# A nanobody against a mannose-1-phosphate guanyltransferase C-terminal domain-containing protein

Our target is a metazoan mannose-1-phosphate guanyltransferase C-terminal domain-containing protein.

Target sequence: MSLLAQELSLKMRSTILKDAVIKSNSWLESCIVGWRCCVGKWVRMEGTTVLGEDVIVKDEMYINGGQVLPHKSIATSVPEPQIIM

Starting nanobody, numbered sequentially along the chain: QVKLQESGGGLVQPGESLTLSCAVSVRIDDNRKDGWYRQAPGKQREMVASINSKGRTVYLDSVKGRFTVSRDNTKNTVKLQMNSLKPEDTAIYYCNADIIREDDFDDYWGQGTQVTVSS

In silico complex, binder last:
């Protein structure tokens, strides 16, 4: 792992809406991150994951195809597509 | 060094009520999101209820109408009123707070308190 990758987060084909925070070492692919979301460290999101506004994703979570309703918090990984209500 | 301390857990019969309380060690005027999570034996941890800095609440579907989360900023406490308790509500309940700043946020957890609803 290069020094450049330790402090950076990758955002490929992803839309990050206003005031969202994505902490270091996270990897986002094909995701929509809603307004004021907080994405923790070492998070991997993919599979057309959509975070509603004001969602918090705790550190080290993996989300594959999660559709997360606004104001929810994710403290357990979502390994397969589902709606988090 | 924010510390969270839960209290109010215990053993109750189905249909009874409990109030959980979470004391937050320092006053926080920042944008914050407080919440209650639970984990039953052999199950994944799940969000039960949350309340943001503007007072908006969100609940797990299975507890809607039975549980109420509230925050008293004067006493720096977060409470979970649990009514009509069922055996499936048995779990360790954890208090959680996220303190949100412009480009960062910090995540704090309590140690948990056991709630047991006899079957």
């Amino acid at each position: 792992m290069s020094l450049l990758a330790q402090e950076l987060s990758l955002k490929m084909r992803s839309t990050i809406l206003k005031d969202a925070v994505i902490k270091s070492n996270s990897w986002l692919e094909s995701c929509i991150v809603g307004w004021r979301c907080c994405v923790g460290k070492w998070v991997r999101m993919e599979g057309t994951t959509v975070l509603g506004e004001d969602v918090i994703v705790k550190d080290e979570m993996y989300i594959n195809g999660g559709q997360v309703l606004p104001h929810k918090s994710i403290a357990t990984s979502v390994p397969e597509p589902q709606i988090i209500m | 060094q924010v510390k969270l301390q839960e209290s109010g857990g215990g053993l109750v019969q189905p249909g009874e009520s409990l109030t959980l309380s979470c004391a937050v060690s320092v006053r926080i005027d920042d944008n914050r999101k407080d919440g209650w999570y639970r984990q039953a034996p052999g199950k994944q941890r799940e969000m039960v209820a949350s309340i943001n800095s503007k007072g908006r609440t969100v609940y797990l579907d299975s507890v809607k109408g039975r549980f109420t989360v509230s925050r008293d900023n004067t006493k720096n406490t977060v409470k979970l009123q649990m009514n009509s308790l069922k055996p499936e509500d048995t779990a360790i309940y954890y208090c959680n707070a996220d303190i949100i700043r412009e480009d960062d946020f910090d995540d704090y957890w309590g140690q948990g308190t056991q709630v047991t609803v006899s079957s």

Every structure and binding outcome here is a prediction from a modelled interface, not a measurement.

## Lys33 to Thr

We begin in the binder's CDR1. Lys33 hydrogen-bonds to the target's Ser73 and the backbone of Asp54, His71 and Lys72, and rests against Ile56. With threonine here, predicted affinity falls sharply, and no reliable binding pose emerges. Threonine is uncharged and probably too short to reach those partners.

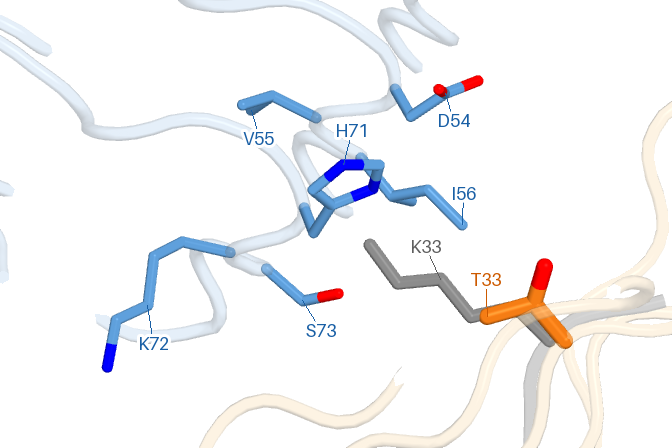
Lys33 to Thr, overlaid on the baseline pose near target Asp54, Ile56 and His71 to Ser73, with the old side chain gray, the new one orange and target residues blue. Only one of the repeated predictions is pictured each time, with dashes for its possible hydrogen bonds; the description keeps to bonds found in a majority of the models.

## Arg56 to Tyr, Val58 to Ala

In CDR2, Arg56 hydrogen-bonds to and lies against target His71, while Val58 touches His71 and Lys72. Predicted affinity rises, and this design becomes the baseline.

Tyr56 and Ala58 both contact His71. Elsewhere, binder Ser50 gains a hydrogen bond to the His71 backbone, and binder Tyr37 meets target Lys58. An aromatic ring beside a smaller neighbor may fit the histidine better, though we can't credit either mutation separately.

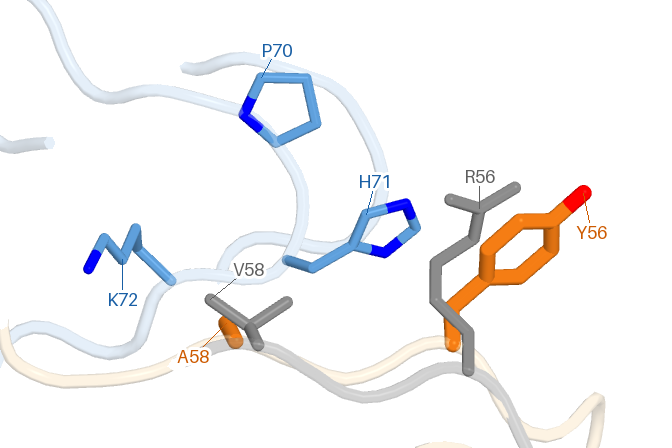
Arg56 to Tyr and Val58 to Ala, beside target Pro70, His71 and Lys72.

## Asn96 to Asp, Arg101 to Tyr

Now to CDR3, where Asn96 hydrogen-bonds to target Lys58 and Arg101 only grazes target Val21. The pair brings a steep fall in predicted affinity, with no dependable pose. Aspartate ought to suit a nearby lysine, so the original contacts offer little explanation.

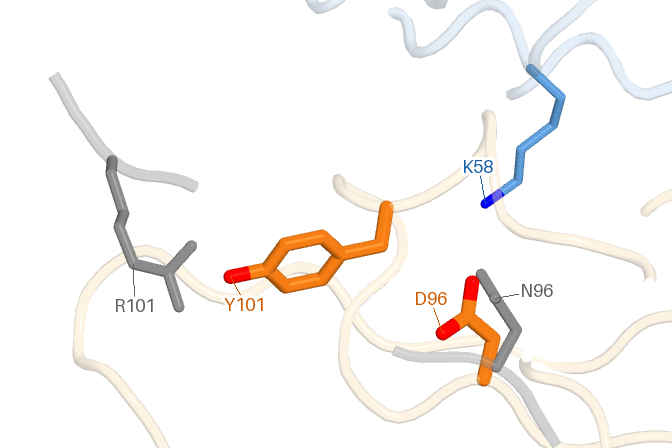
Asn96 to Asp and Arg101 to Tyr, overlaid on the baseline pose with target Lys58.

## Asn52 to Val, Ile100 to Val

Asn52 in CDR2 brushes target Asp54 and His71, and Ile100 in CDR3 sits against target Cys38. Predicted affinity falls a long way, and the complex has no convincing arrangement. Losing a polar group near Asp54 could be responsible, as could shortening the side chain that covers Cys38.

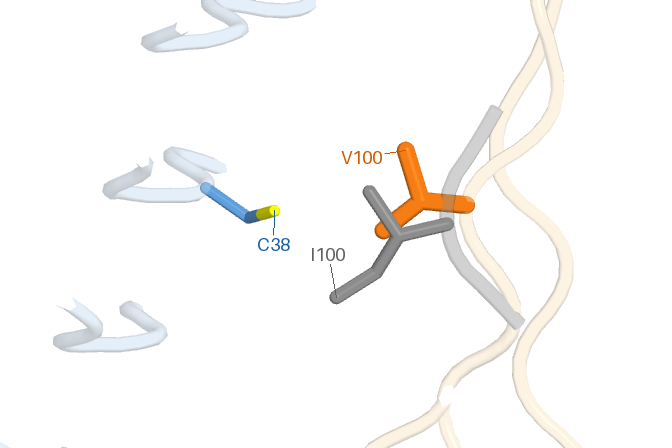
Ile100 to Val, overlaid on the baseline pose beside target Cys38.

## Lys33 to Arg, Asn96 to Asp, Arg101 to Tyr

This design combines the mutations at Asn96, which bonds to target Lys58, and peripheral Arg101 with one at Lys33, which reaches target Asp54 and His71 to Ser73. Predicted affinity falls heavily, without a trustworthy pose. Arginine keeps lysine's charge and reach, but it doesn't rescue the other pair, and we can't judge its own effect.

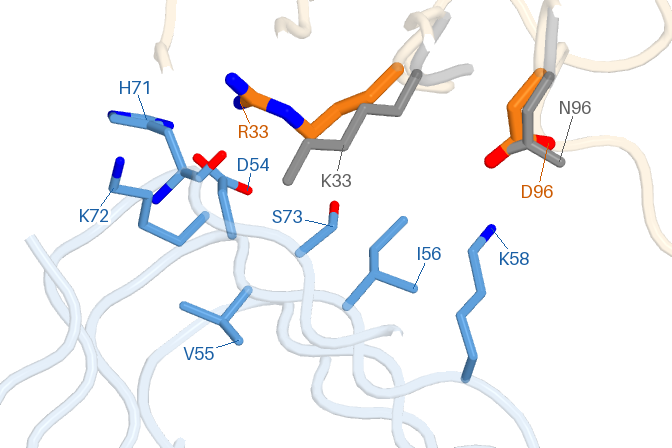
Lys33 to Arg and Asn96 to Asp, overlaid on the baseline pose near target Asp54, Lys58 and His71 to Ser73.

## Asp104 to Trp, Phe105 to Tyr

In CDR3, Asp104 forms a salt bridge with target Lys23. Phe105 nestles among target Val21, Lys23, Cys38, Val39 and Gly40, its backbone hydrogen-bonding to Lys23. Predicted affinity falls, so we keep the baseline.

Trp104 loses the salt bridge and merely skims Val21. Tyr105 gives up Val21 and Val39, while gaining contact with target Ile56 and a hydrogen bond to the Val57 backbone. These gains apparently don't cover the losses.

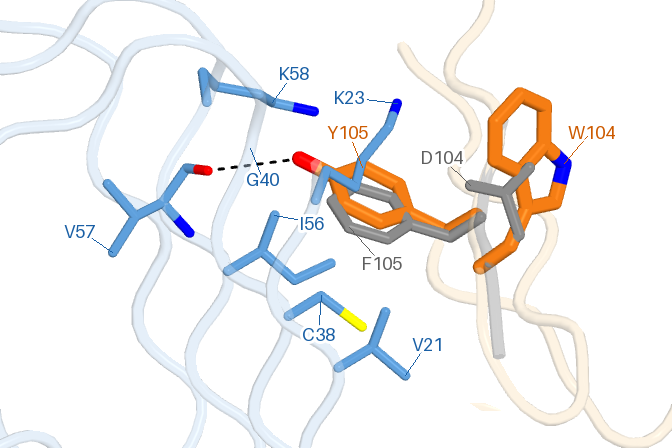
Asp104 to Trp and Phe105 to Tyr, with target Val21, Lys23, Cys38, Gly40 and Ile56 to Lys58.

## Asp98 to Val

Asp98, also in CDR3, leans on target Ile56 and forms a salt bridge with target Lys58. Valine produces a large fall in predicted affinity and leaves the pose uncertain. It could suit Ile56, but this baseline seems to need the negative charge beside Lys58.

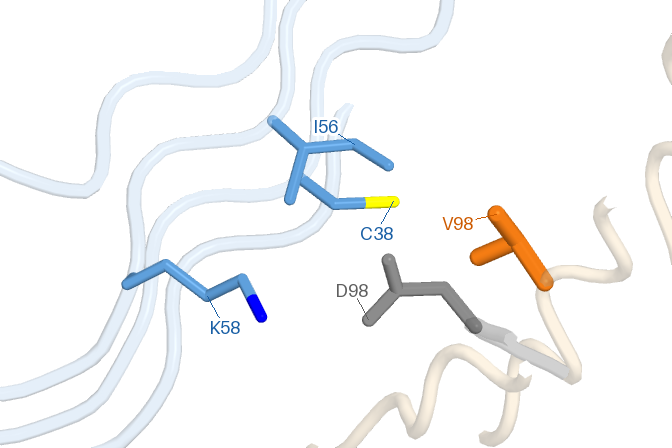
Asp98 to Val, near target Cys38, Ile56 and Lys58.

## Arg101 to Gln, Asp103 to Leu, Phe105 to Trp

Arg101 and Asp103 hardly touch target Val21, whereas Phe105 covers the patch from Val21 to Gly40. Here predicted affinity falls drastically, and no credible pose is found. Tryptophan may be too bulky for the patch, although the other mutations could also disturb the loop.

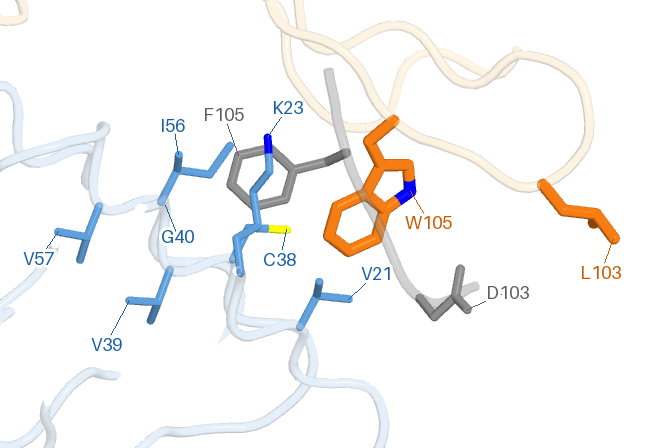
Asp103 to Leu and Phe105 to Trp, overlaid on the baseline pose near target Val21, Lys23 and Cys38 to Gly40.

## Arg101 to Leu, Phe105 to Tyr

Again we change Arg101, at the edge of target Val21, together with Phe105 in its patch. Predicted affinity falls far below the baseline.

Leu101 makes no lasting contact. Tyr105 still touches target Lys23 and Cys38, but loses the other packing and the backbone hydrogen bond. Binder Lys33 gains a salt bridge with target Asp54, which seemingly can't make up for a poorly seated ring.

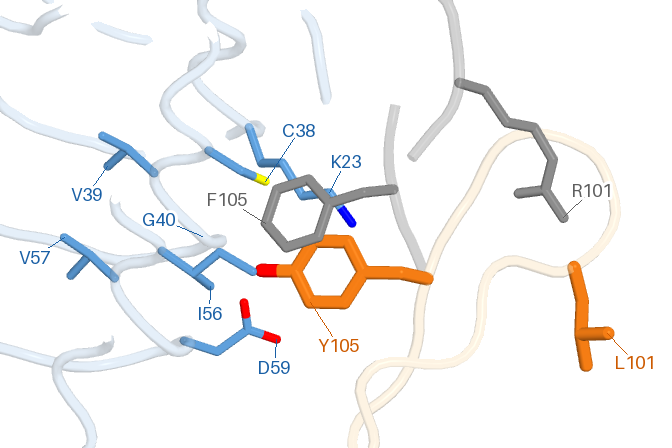
Arg101 to Leu and Phe105 to Tyr, with target Lys23, Cys38 to Gly40, Ile56, Val57 and Asp59.

## Asp104 to Leu, Phe105 to Leu

Leucines replace both Asp104, the charged partner of target Lys23, and Phe105, the ring against target Cys38 and its neighbors. The result is a sharp fall in predicted affinity, with no settled pose. Removing the charge and the broad aromatic face together probably leaves this part of CDR3 little to hold on with.

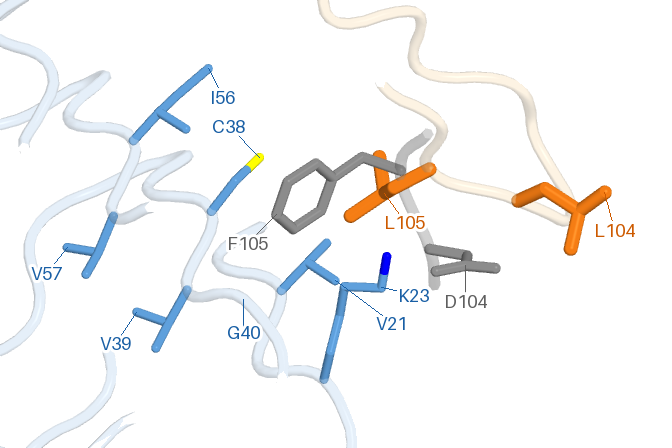
Asp104 to Leu and Phe105 to Leu, overlaid on the baseline pose near target Val21, Lys23 and Cys38 to Gly40.

## Asp30 to Ile, Lys33 to Arg, Asn96 to Asp

Asp30 in CDR1 has no stable target contact. Lys33 bonds to target Asp54 and His71 to Ser73, and Asn96 to target Lys58. Predicted affinity rises, and we carry all three mutations into a new baseline.

Arg33 adds a salt bridge with Asp54 and lies against His71, while keeping most of lysine's hydrogen bonds. Asp96 forms a salt bridge with Lys58, and Ile30 stays off the target. Better charge pairing is a plausible reason. Yet these same mutations at 33 and 96 fared badly alongside Tyr101 and without Ile30, a difference the contacts don't explain.

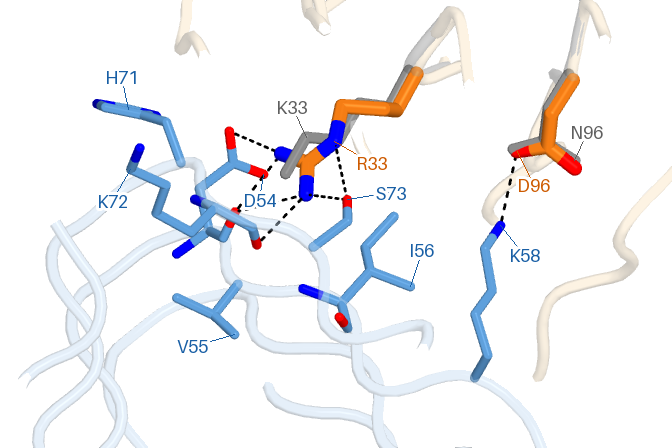
Lys33 to Arg and Asn96 to Asp, with target Asp54 to Ile56, Lys58 and His71 to Ser73.

## Asp104 to Glu

Glutamate keeps the charge of Asp104, which pairs with target Lys23, and adds one methylene. Predicted affinity falls. The salt bridge disappears and Glu104 only brushes target Val21, although binder Arg33 gains a hydrogen bond to the target's His71 backbone. Length seems to matter here as well as charge.

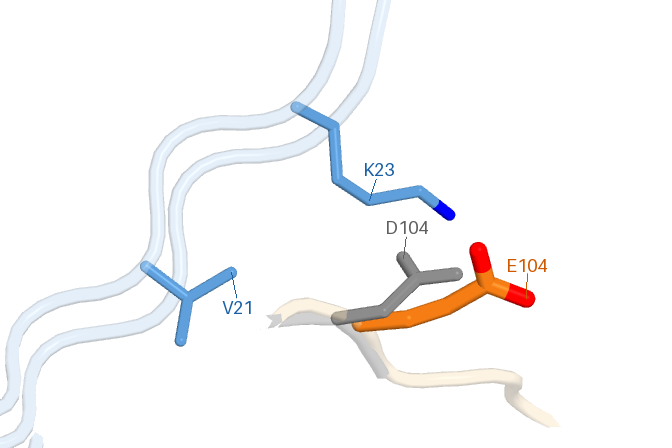
Asp104 to Glu, beside target Val21 and Lys23.

## Asp96 to Ser, Phe105 to Tyr

Asp96 pairs with target Lys58, and Phe105 occupies the patch around target Cys38. With both changed, predicted affinity falls steeply.

Ser96 scarcely reaches Lys58, and Tyr105 again trades Val21 and Val39 for target Ile56 and Val57. In the binder's framework, Tyr37 lets go of target Ser73, and Trp109 of Lys58. The lost salt bridge and altered ring contacts may both loosen the interface.

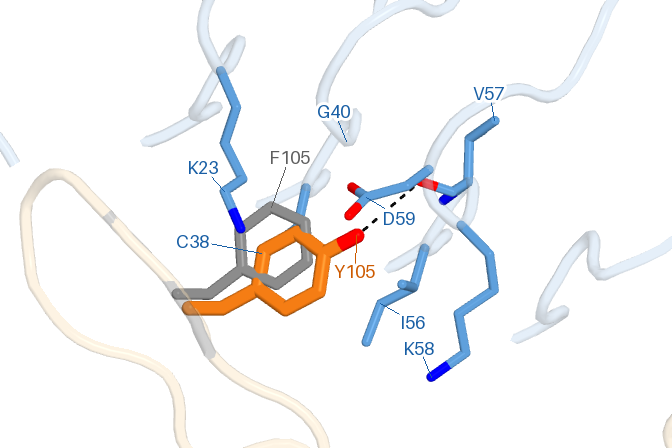
Phe105 to Tyr, with target Lys23, Cys38, Gly40 and Ile56 to Asp59.

## Asn52 to Tyr, Asp98 to Asn

In this baseline, Asn52 hydrogen-bonds to target Asp54, while Asp98 contacts target Ile56 and pairs with Lys58. Predicted affinity takes a large fall, and no clear pose remains. Tyrosine may crowd the Asp54 region, and asparagine removes a charge, but we can't separate their effects.

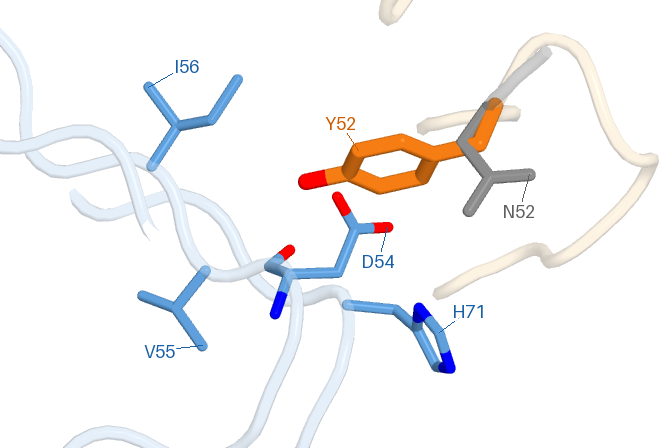
Asn52 to Tyr, overlaid on the baseline pose near target Asp54 to Ile56 and His71.

## Asp98 to Val

We return to Asp98, still against target Ile56 and Lys58, in a baseline that now carries Ile30, Arg33 and Asp96. This time predicted affinity rises, and the design becomes the baseline.

Val98 keeps the Ile56 contact and gives up the salt bridge. Binder Arg33 gains a hydrogen bond to the target's His71 backbone, while Phe105 loses touch with target Gly40. Asp96 probably now supplies the charge that Lys58 needs, freeing position 98 for a hydrophobic match to Ile56. That would explain why valine fared so differently earlier.

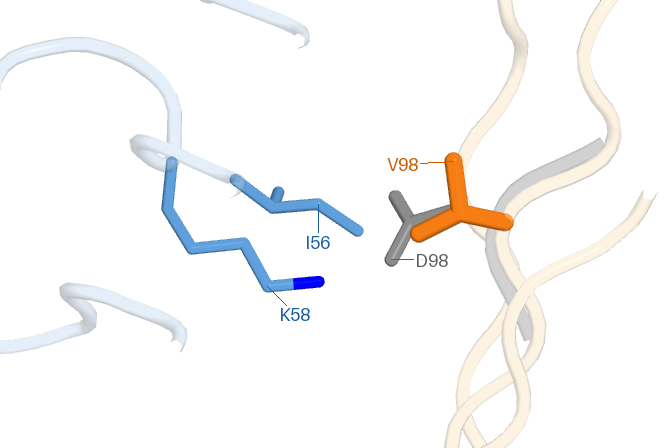
Asp98 to Val, beside target Ile56 and Lys58.

## Lys54 to Glu, Arg101 to Tyr

Neither the binder's Lys54 in CDR2 nor its Arg101 in CDR3 has a persistent target contact in this baseline. Predicted affinity is essentially unchanged, and the baseline stays. Both replacements also remain off the target, which fits the result and suggests that Tyr101 isn't harmful in every setting.

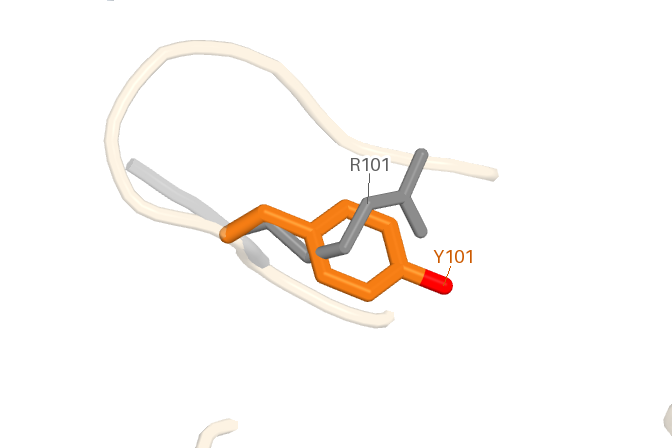
Arg101 to Tyr, with no target residue close enough to be drawn.

## What this target wants from a binder

The best design carries Asp30 to Ile, Lys33 to Arg, Arg56 to Tyr, Val58 to Ala, Asn96 to Asp and Asp98 to Val. Its predicted affinity is far above that of the start, with moderate confidence in the modelled interface.

Final sequence: QVKLQESGGGLVQPGESLTLSCAVSVRIDINRRDGWYRQAPGKQREMVASINSKGYTAYLDSVKGRFTVSRDNTKNTVKLQMNSLKPEDTAIYYCDAVIIREDDFDDYWGQGTQVTVSS

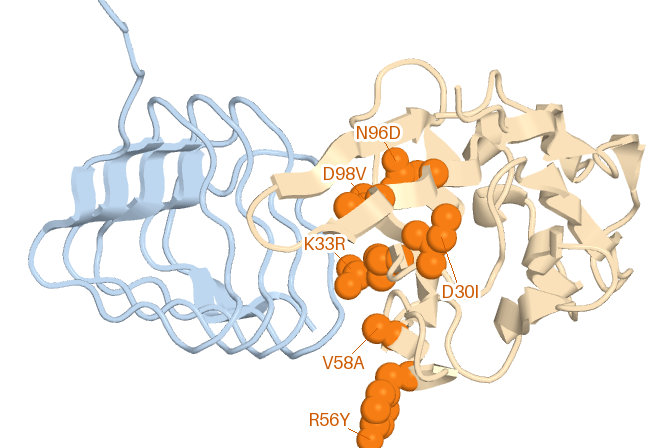
The final complex, with the target pale blue, the binder pale orange and side chains that differ from the start as orange spheres.

The predictions favor a long, positive side chain at binder position 33, reaching target Asp54 and the His71 to Ser73 loop. In CDR2, they favor tyrosine at 56 with alanine at 58 against target His71, and keeping the small, polar Asn52 near Asp54.

In CDR3, they favor acidic partners for the target's lysines: Asp96, alongside the unchanged Asp107, for Lys58, and the short Asp104 for Lys23. Hydrophobic side chains fill the space between, with Val98 on target Ile56, Ile100 on Cys38, and Phe105 across Val21, Cys38 and Val39. The framework contributes too, through Tyr37, Gln44, Arg45, Met47 and Trp109, though none is varied here.

The predictions argue against shortening position 33, lengthening Asp104, or removing the charge at 98 without an acid at 96. Every design replacing Phe105 also fares worse, though always with other mutations present. Above all, judge each mutation with its neighbors, because the same valine can lower predicted affinity in one baseline and raise it in another.